User: How can a nanobody grip a surface where oily side chains lie among charged ones? The target is isoform 6 of RNA-binding protein 26, possibly just one domain of it.

Target sequence: MVSKMIIENFEALKSWLSKTLEPICDADPSALAKYVLALVKKDKSEKELKALCIDQLDVFLQKETQIFVEKLFDAVNTKSYLPPPEQPSSGSLKVEFFPHQEKDIKKEEVTICVNTLQVI

Starting nanobody: QVQLQESGGGLVQAGGSLRLTCALSERIFRRNPTGWFRQPPGKEREFVASLSPSGDSAHYTDSVKGRFTISRDNAENTLYLQMNSLKTEDTAVYYCAAGPLEISDDPSDYAYWGQGTQVTVSS

Folding the sequences together gives this model.
């Protein structure tokens, strides 16, 4: 069942985008992250959005474009742009279920998008 | 790698004129809207003017309308800001910027920035 992409937490995705873009572009990562977010919000199929992103981001990412776009769509579809769930009471942050264990990850905001609307 | 570079700033008397120039790489210039922002002493960066990639659509902040003109030379990949009838409140560091999709007066929409050129208007 293929459907439109769903992004459950735009701030988490924006943060992930900023971090991911910073080493591969000469542009301001926050501004470019905002732009990428605007592209993926368009009302188009996942295939159309991927093609749009490759076309529009080429001017910014050049040879890195295709690798980044694949990474982006994988991150959205697997929800890997989200930090791990937080524990409620102790004020202490839990590390991710993945082997990602860094103190500053507790500051990543979290929502997950997986689109499930359109059926194949 | 120099993507945007401003020049033409300096000291000028009130009522005078300056022309700022921004050289952009063709890669950025061809497809992106461009603009000028300024940062007055002790203040945040503020919008001055923006120009569509075609050069057909320009927007200005109210305080500079009729005094400043933004333009571009596509053959030279150059953005200009002609500043006439300068006032002391125009004193600022002026930045050129280029952004991804659409003309905007929001600095957070612009992906590329120059290092700035100082404009000082003396009374």
């Amino acid at each position: 069942m293929v459907s439109k992409m769903i992004i459950e937490n735009f701030e988490a995705l924006k943060s992930w985008l900023s971090k991911t873009l910073e080493p591969i572009c000469d542009a301001d990562p926050s501004a470019l992250a905002k732009y990428v977010l605007a592209l993926v919000k368009k009302d188009k199929s996942e295939k159309e959005l991927k093609a749009l992103c490759i076309d529009q981001l080429d001017v910014f990412l050049q040879k890195e474009t295709q690798i980044f776009v694949e990474k982006l769509f994988d991150a959205v579809n697997t929800k890997s742009y989200l930090p791990p769930p937080e524990q409620p009471s102790s004020g202490s942050l839990k590390v991710e279920f993945f082997p990602h264990q860094e103190k500053d990850i507790k500051k990543e905001e979290v929502t997950i998008c997986v689109n499930t609307l359109q059926v194949i | 790698q120099v993507q945007l570079q401003e020049s033409g700033g300096g000291l000028v008397q009130a009522g005078g004129s300056l022309r700022l120039t921004c050289a952009l790489s063709e890669r950025i210039f061809r497809r992106n809207p461009t603009g000028w922002f300024r940062q007055p002493p002790g203040k945040e960066r503020e919008f001055v003017a923006s120009l569509s990639p075609s050069g057909d659509s320009a927007h200005y902040t109210d305080s500079v309308k009729g005094r400043f003109t933004i333009s571009r030379d596509n053959a030279e990949n150059t953005l200009y800001l002609q500043m006439n009838s300068l006032k002391t409140e125009d004193t600022a560091v002026y930045y050129c910027a280029a952004g991804p999709l659409e003309i905007s007066d929001d600095p957070s929409d612009y992906a590329y920035w120059g290092q700035g050129t100082q404009v000082t208007v003396s009374s």

Reply: It has to cover the nonpolar patch while giving nearby charges suitable partners. The structures and binding effects discussed here are all computed, not measured. Numbering runs sequentially along each chain, with no antibody scheme.

The target offers helical Tyr35, Val59 and Phe60, a positive Lys34, and a loop carrying Asp26, Ala27 and Asp28. The nanobody meets them mainly through its CDR1 and CDR3 loops. Its starting sequence is the first template, the design against which a variant is compared.

User: What does alanine 111 to tyrosine do in the binder's CDR3?

Reply: Predicted affinity falls sharply. Ala111 makes a backbone hydrogen bond with target Asp28, whereas the variant has no reliable pose. The ring may be too bulky here.

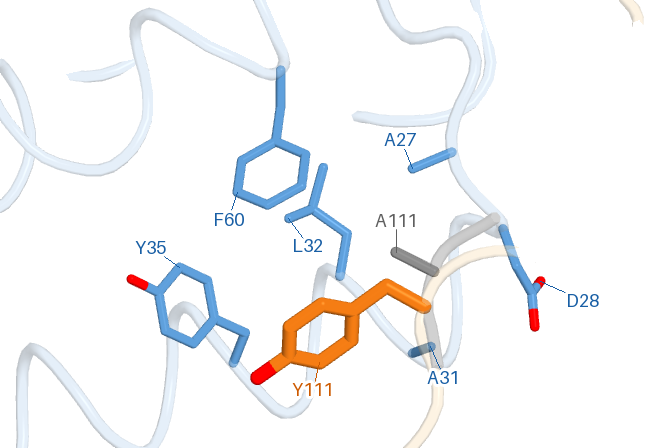
Alanine 111 to tyrosine near target Asp28, Tyr35 and Phe60, with the old side chain gray, the new one orange and target residues blue. Throughout, dashed lines are the polar contacts of just the one model drawn; the text counts only contacts that most of the models share.

User: And arginine 27 to methionine, in CDR1?

Reply: The modelled interaction gets weaker. Arg27 forms a salt bridge with target Asp26 and a hydrogen bond to the Val59 backbone. Methionine can supply neither, and its placement is uncertain.

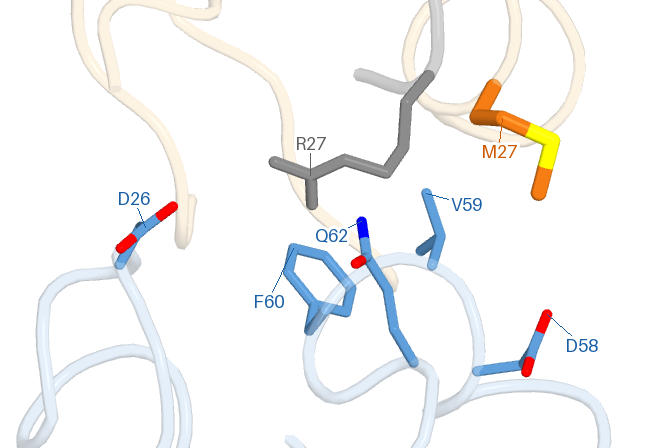
Arginine 27 to methionine, with target Asp26, Val59 and Gln62.

User: How about serine 108 to tyrosine, in CDR3?

Reply: The calculation disfavors it. Ser108 hydrogen-bonds to target Lys34, as binder Asp106 and Asp109 pair with the same charge. No dependable pose emerges, but tyrosine plausibly holds its hydroxyl too far out.

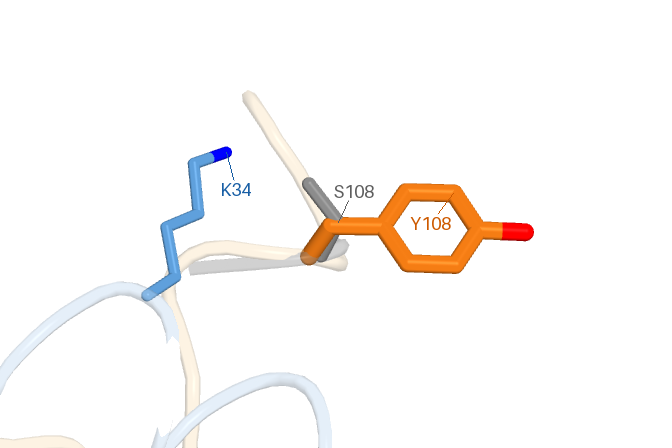
Serine 108 to tyrosine, overlaid on the earlier pose, with target Lys34.

User: Tyrosine 110 to leucine, nearby?

Reply: This is expected to reduce affinity greatly. Tyr110 only grazes target Asp28 and Ala31, and the variant cannot be placed with confidence. Contacts don't explain the loss; perhaps the ring supports CDR3's shape.

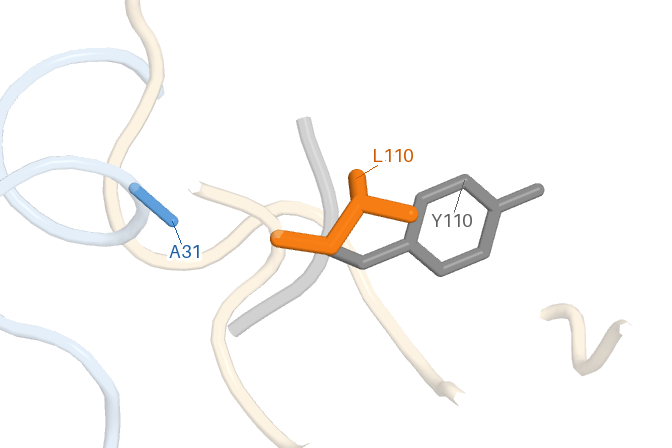
Tyrosine 110 to leucine, overlaid on the earlier pose, with target Ala31.

User: What about alanine 111 to leucine?

Reply: Predicted affinity rises. Leucine keeps the backbone bond to target Asp28 and adds packing against Ala27, Ala31, Leu32, Tyr35 and Phe60, apparently filling a nonpolar hollow. Binder Leu101 also reaches target Leu39, though binder Pro100 loses its packing. This variant becomes the template.

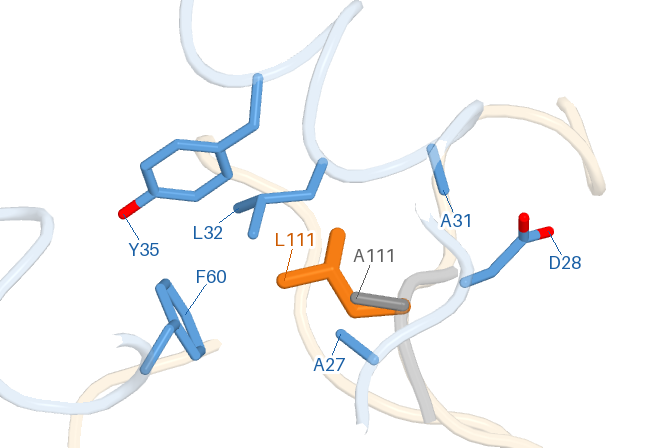
Alanine 111 to leucine, with target Ala27, Ala31, Leu32, Tyr35 and Phe60.

User: Then leucine 111 to valine?

Reply: The modelled interaction gets stronger, and valine is carried forward. It gives up target Tyr35 but retains the other packing and the Asp28 bond. Lost contacts don't explain a gain, though a compact, branched side chain may fit with less strain.

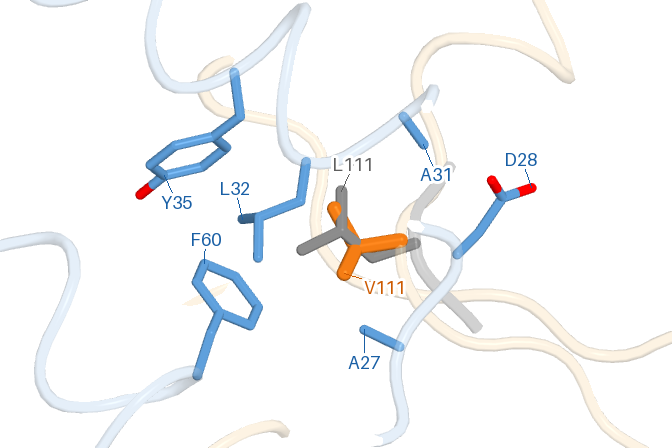
Leucine 111 to valine, with target Ala27, Ala31, Leu32, Tyr35 and Phe60.

User: Asparagine 32 to aspartate, in the binder's CDR1?

Reply: It comes out behind in the prediction. Asn32 brushes target Tyr35, Val59 and Phe60, and aspartate gains a hydrogen bond to Tyr35. Placing a charge in such oily surroundings probably costs more than that bond repays.

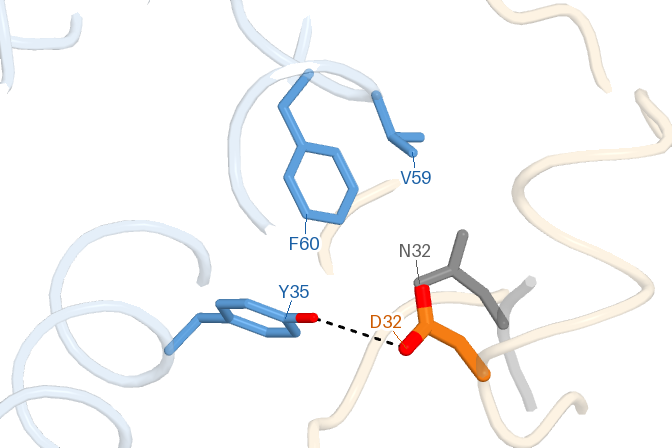
Asparagine 32 to aspartate, with target Tyr35, Val59 and Phe60.

User: Glycine 99 to asparagine, in CDR3?

Reply: The calculation strongly disfavors it. Gly99 lies in faint contact with target Tyr35 and Phe60, and the variant yields no trustworthy pose. There may be little room for a side chain.

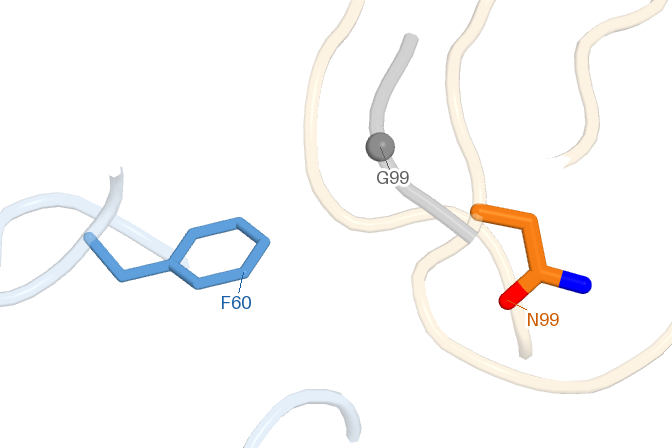
Glycine 99 to asparagine, with target Phe60.

User: What happens with arginine 27 to glycine?

Reply: Predicted affinity drops. In this template, Arg27 lies against target Val59 and hydrogen-bonds to its backbone, while glycine hardly reaches it. As with methionine, losing arginine's polar tip is a likely cause.

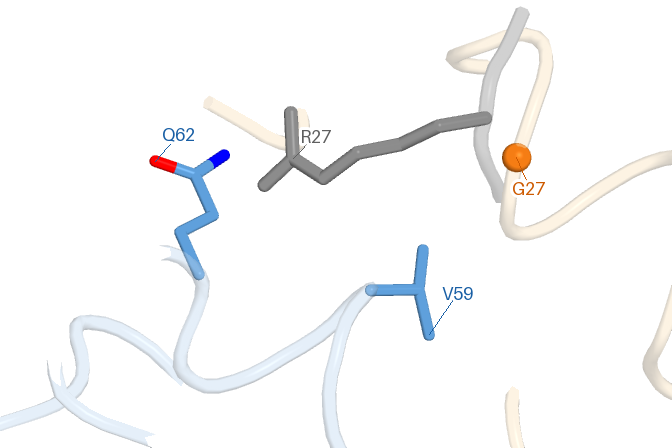
Arginine 27 to glycine, with target Val59 and Gln62.

User: Glycine 99 to phenylalanine?

Reply: The modelled interaction gets much weaker. The ring gains packing on target Val59 and Phe60, but binder Arg31 loses its bond to the target's Asp55 backbone, and binder Val111 shifts from Ala27 to Tyr35. The bulk seems to displace its neighbors.

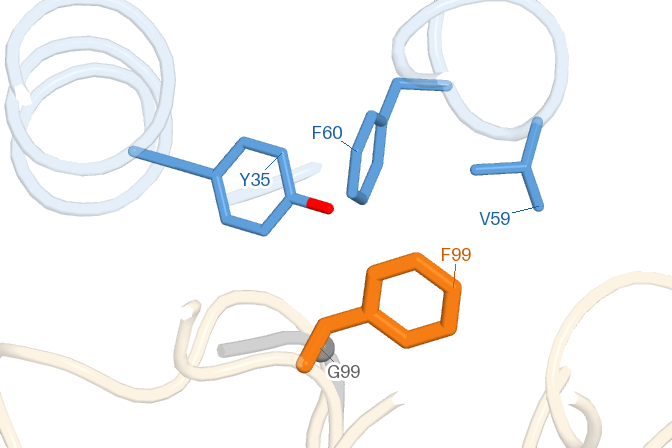
Glycine 99 to phenylalanine, with target Tyr35, Val59 and Phe60.

User: And glycine 99 to threonine?

Reply: It comes out far behind in the prediction, with no reliable pose. Since small, large, polar and oily replacements all suffer, the loop probably needs glycine's size or backbone freedom beside target Phe60.

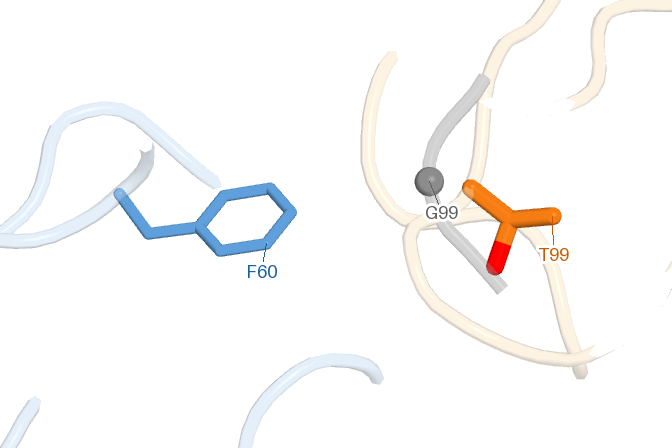
Glycine 99 to threonine, with target Phe60.

User: What about arginine 27 to methionine together with leucine 101 to valine, in CDR3?

Reply: Predicted affinity falls steeply. In the template, Arg27 holds target Val59 and Leu101 rests on target Tyr35, Ala38 and Leu39; the variant's pose is unresolved. Methionine is disfavored alone in an earlier template, but valine's share cannot be separated.

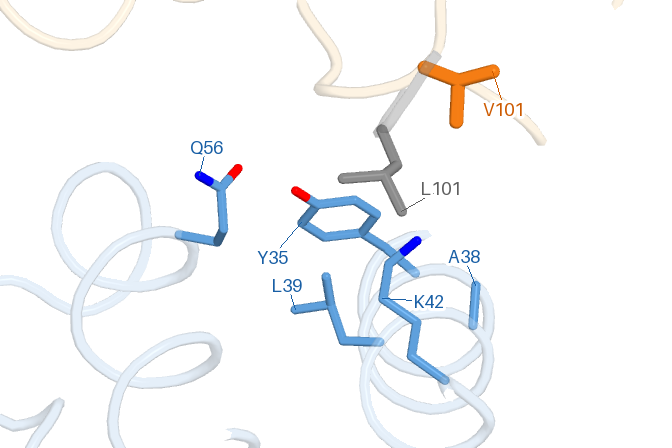
Leucine 101 to valine, with target Tyr35, Ala38 and Leu39.

User: Tyrosine 112 to phenylalanine, in CDR3?

Reply: This is expected to reduce affinity. The ring still sits against target Ala27 and Phe60, but the hydrogen bond and packing with Asp26 disappear. That points to the hydroxyl as a useful partner for the acid.

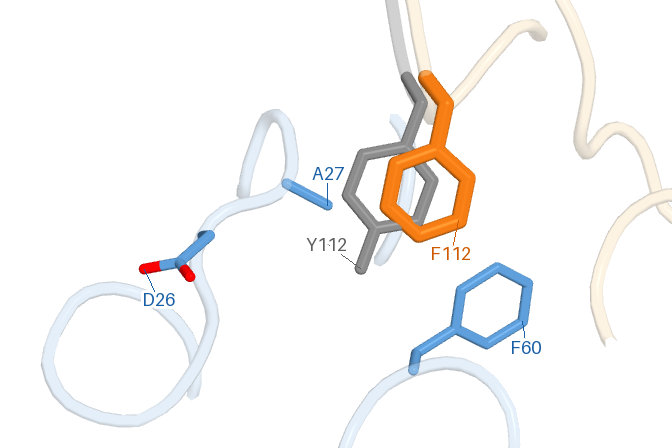
Tyrosine 112 to phenylalanine, with target Asp26, Ala27 and Phe60.

User: Asparagine 32 to leucine, along with leucine 101 to isoleucine?

Reply: The modelled interaction gets much stronger, making this the template. Binder Leu32 packs against target Val59 and Phe60, which asparagine only skims. Ile101 keeps target Tyr35 but leaves Ala38 and Leu39.

Elsewhere, binder Arg27 regains its salt bridge with target Asp26, Pro100 returns to target Tyr35, and Arg31 switches from target Asp55 to Asp58. Better coverage of the oily patch is a plausible reason, but neither substitution can be credited alone.

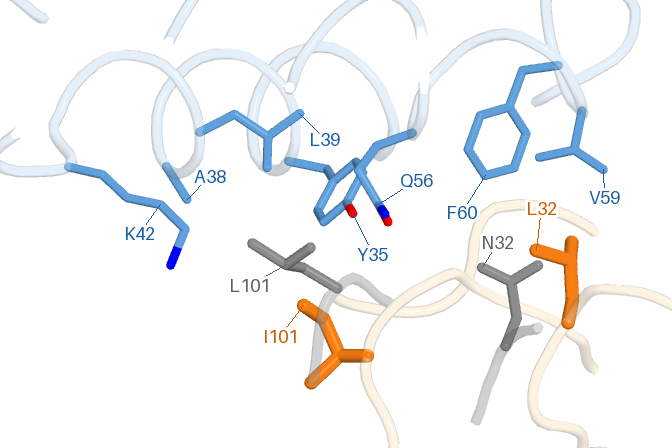
Asparagine 32 to leucine and leucine 101 to isoleucine, with target Tyr35, Val59 and Phe60.

User: Leucine 32 to valine, on the binder?

Reply: Predicted affinity is essentially unchanged, and leucine stays. Both contact target Val59 and Phe60, suggesting that nonpolar character matters more here than exact length.

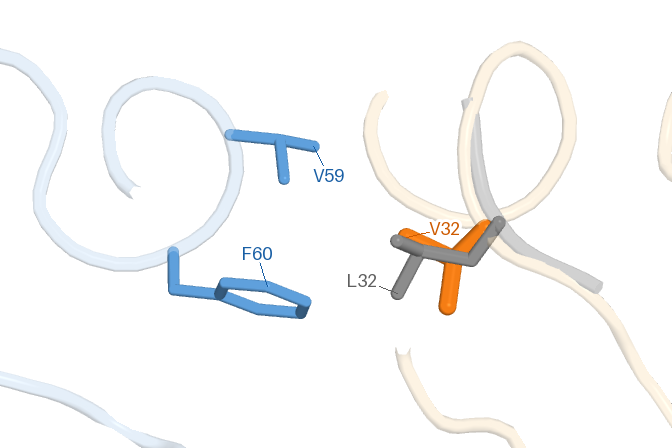
Leucine 32 to valine, with target Val59 and Phe60.

User: Proline 100 to alanine, in CDR3?

Reply: The calculation disfavors it heavily. Proline nestles against target Tyr35 and Phe60, while alanine only just reaches Tyr35. Binder Ile101 picks up target Ala38 and Leu39, evidently without compensating. Proline's rigidity may matter too.

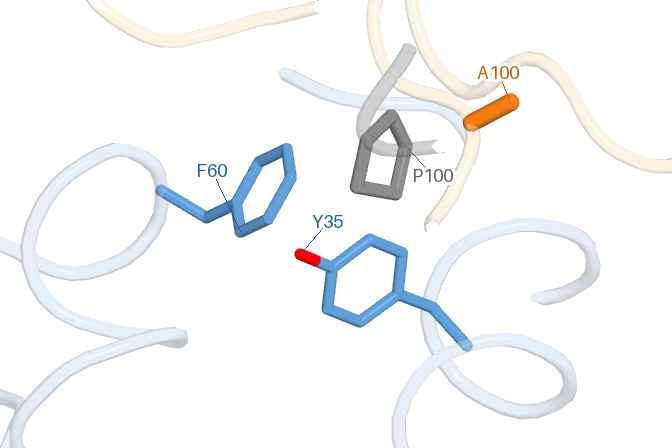
Proline 100 to alanine, with target Tyr35 and Phe60.

User: Valine 111 to phenylalanine?

Reply: It comes out behind in the prediction. The ring keeps the backbone bond to target Asp28 and trades Ala27 for Tyr35. However, binder Pro100 loses target Tyr35 and Phe60, and binder Leu32 loses Val59. As with tyrosine, an aromatic ring seems too large here.

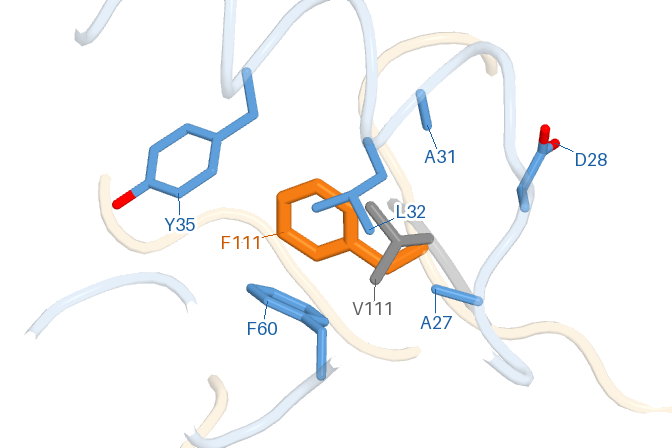
Valine 111 to phenylalanine, the old binder overlaid on the new pose, with target Ala27, Tyr35 and Phe60.

User: Arginine 31 to lysine, in CDR1?

Reply: The modelled interaction holds about level, so arginine remains. Lysine keeps the contact with target Val59 but lacks the salt bridge to Asp58, which suggests that bridge contributes little.

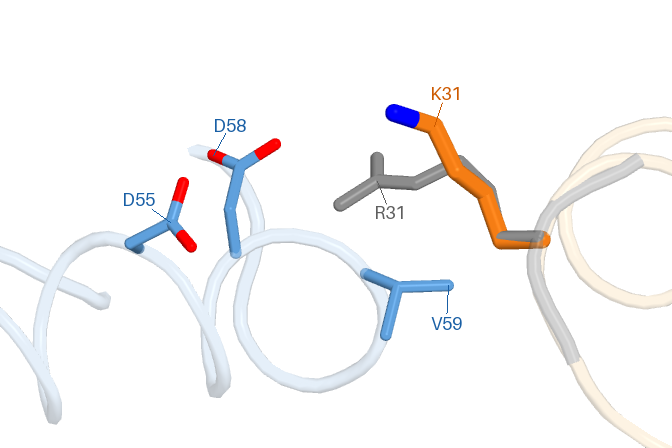
Arginine 31 to lysine, with target Asp55, Asp58 and Val59.

User: Which design is best overall?

Reply: The one combining asparagine 32 to leucine, leucine 101 to isoleucine and alanine 111 to valine. Its predicted affinity is far above that of the start, and its interface is modelled with confidence.

Final nanobody: QVQLQESGGGLVQAGGSLRLTCALSERIFRRLPTGWFRQPPGKEREFVASLSPSGDSAHYTDSVKGRFTISRDNAENTLYLQMNSLKTEDTAVYYCAAGPIEISDDPSDYVYWGQGTQVTVSS

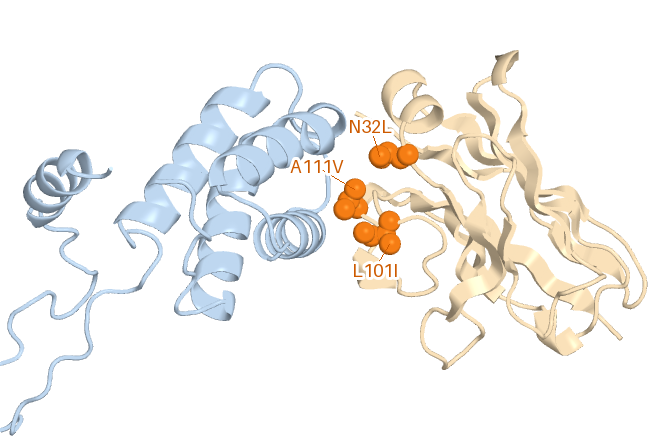
The final complex, target pale blue and binder pale orange, with side chains that differ from the start as orange spheres.

User: So what does this target want from a binder?

Reply: The predictions favor compact nonpolar side chains over the target's Tyr35, Val59 and Phe60 patch. On the binder, that means valine at 111, leucine or valine at 32, and proline at 100. Isoleucine at 101 accompanies them, though its own contribution is unknown.

Around that core, they favor binder Arg27 and Tyr112 facing target Asp26, and binder Ser108, flanked by Asp106 and Asp109, facing target Lys34. Binder Gly99 and Tyr110 are worth keeping despite their slight contacts, while position 31 accepts arginine or lysine.

The calculation disfavors aromatic rings at binder 111, tyrosine at 108, a negative charge at 32, every side chain tried at 99, and stripping the polar groups from 27 or 112. An added contact seems to help most when the surrounding residues can accommodate it.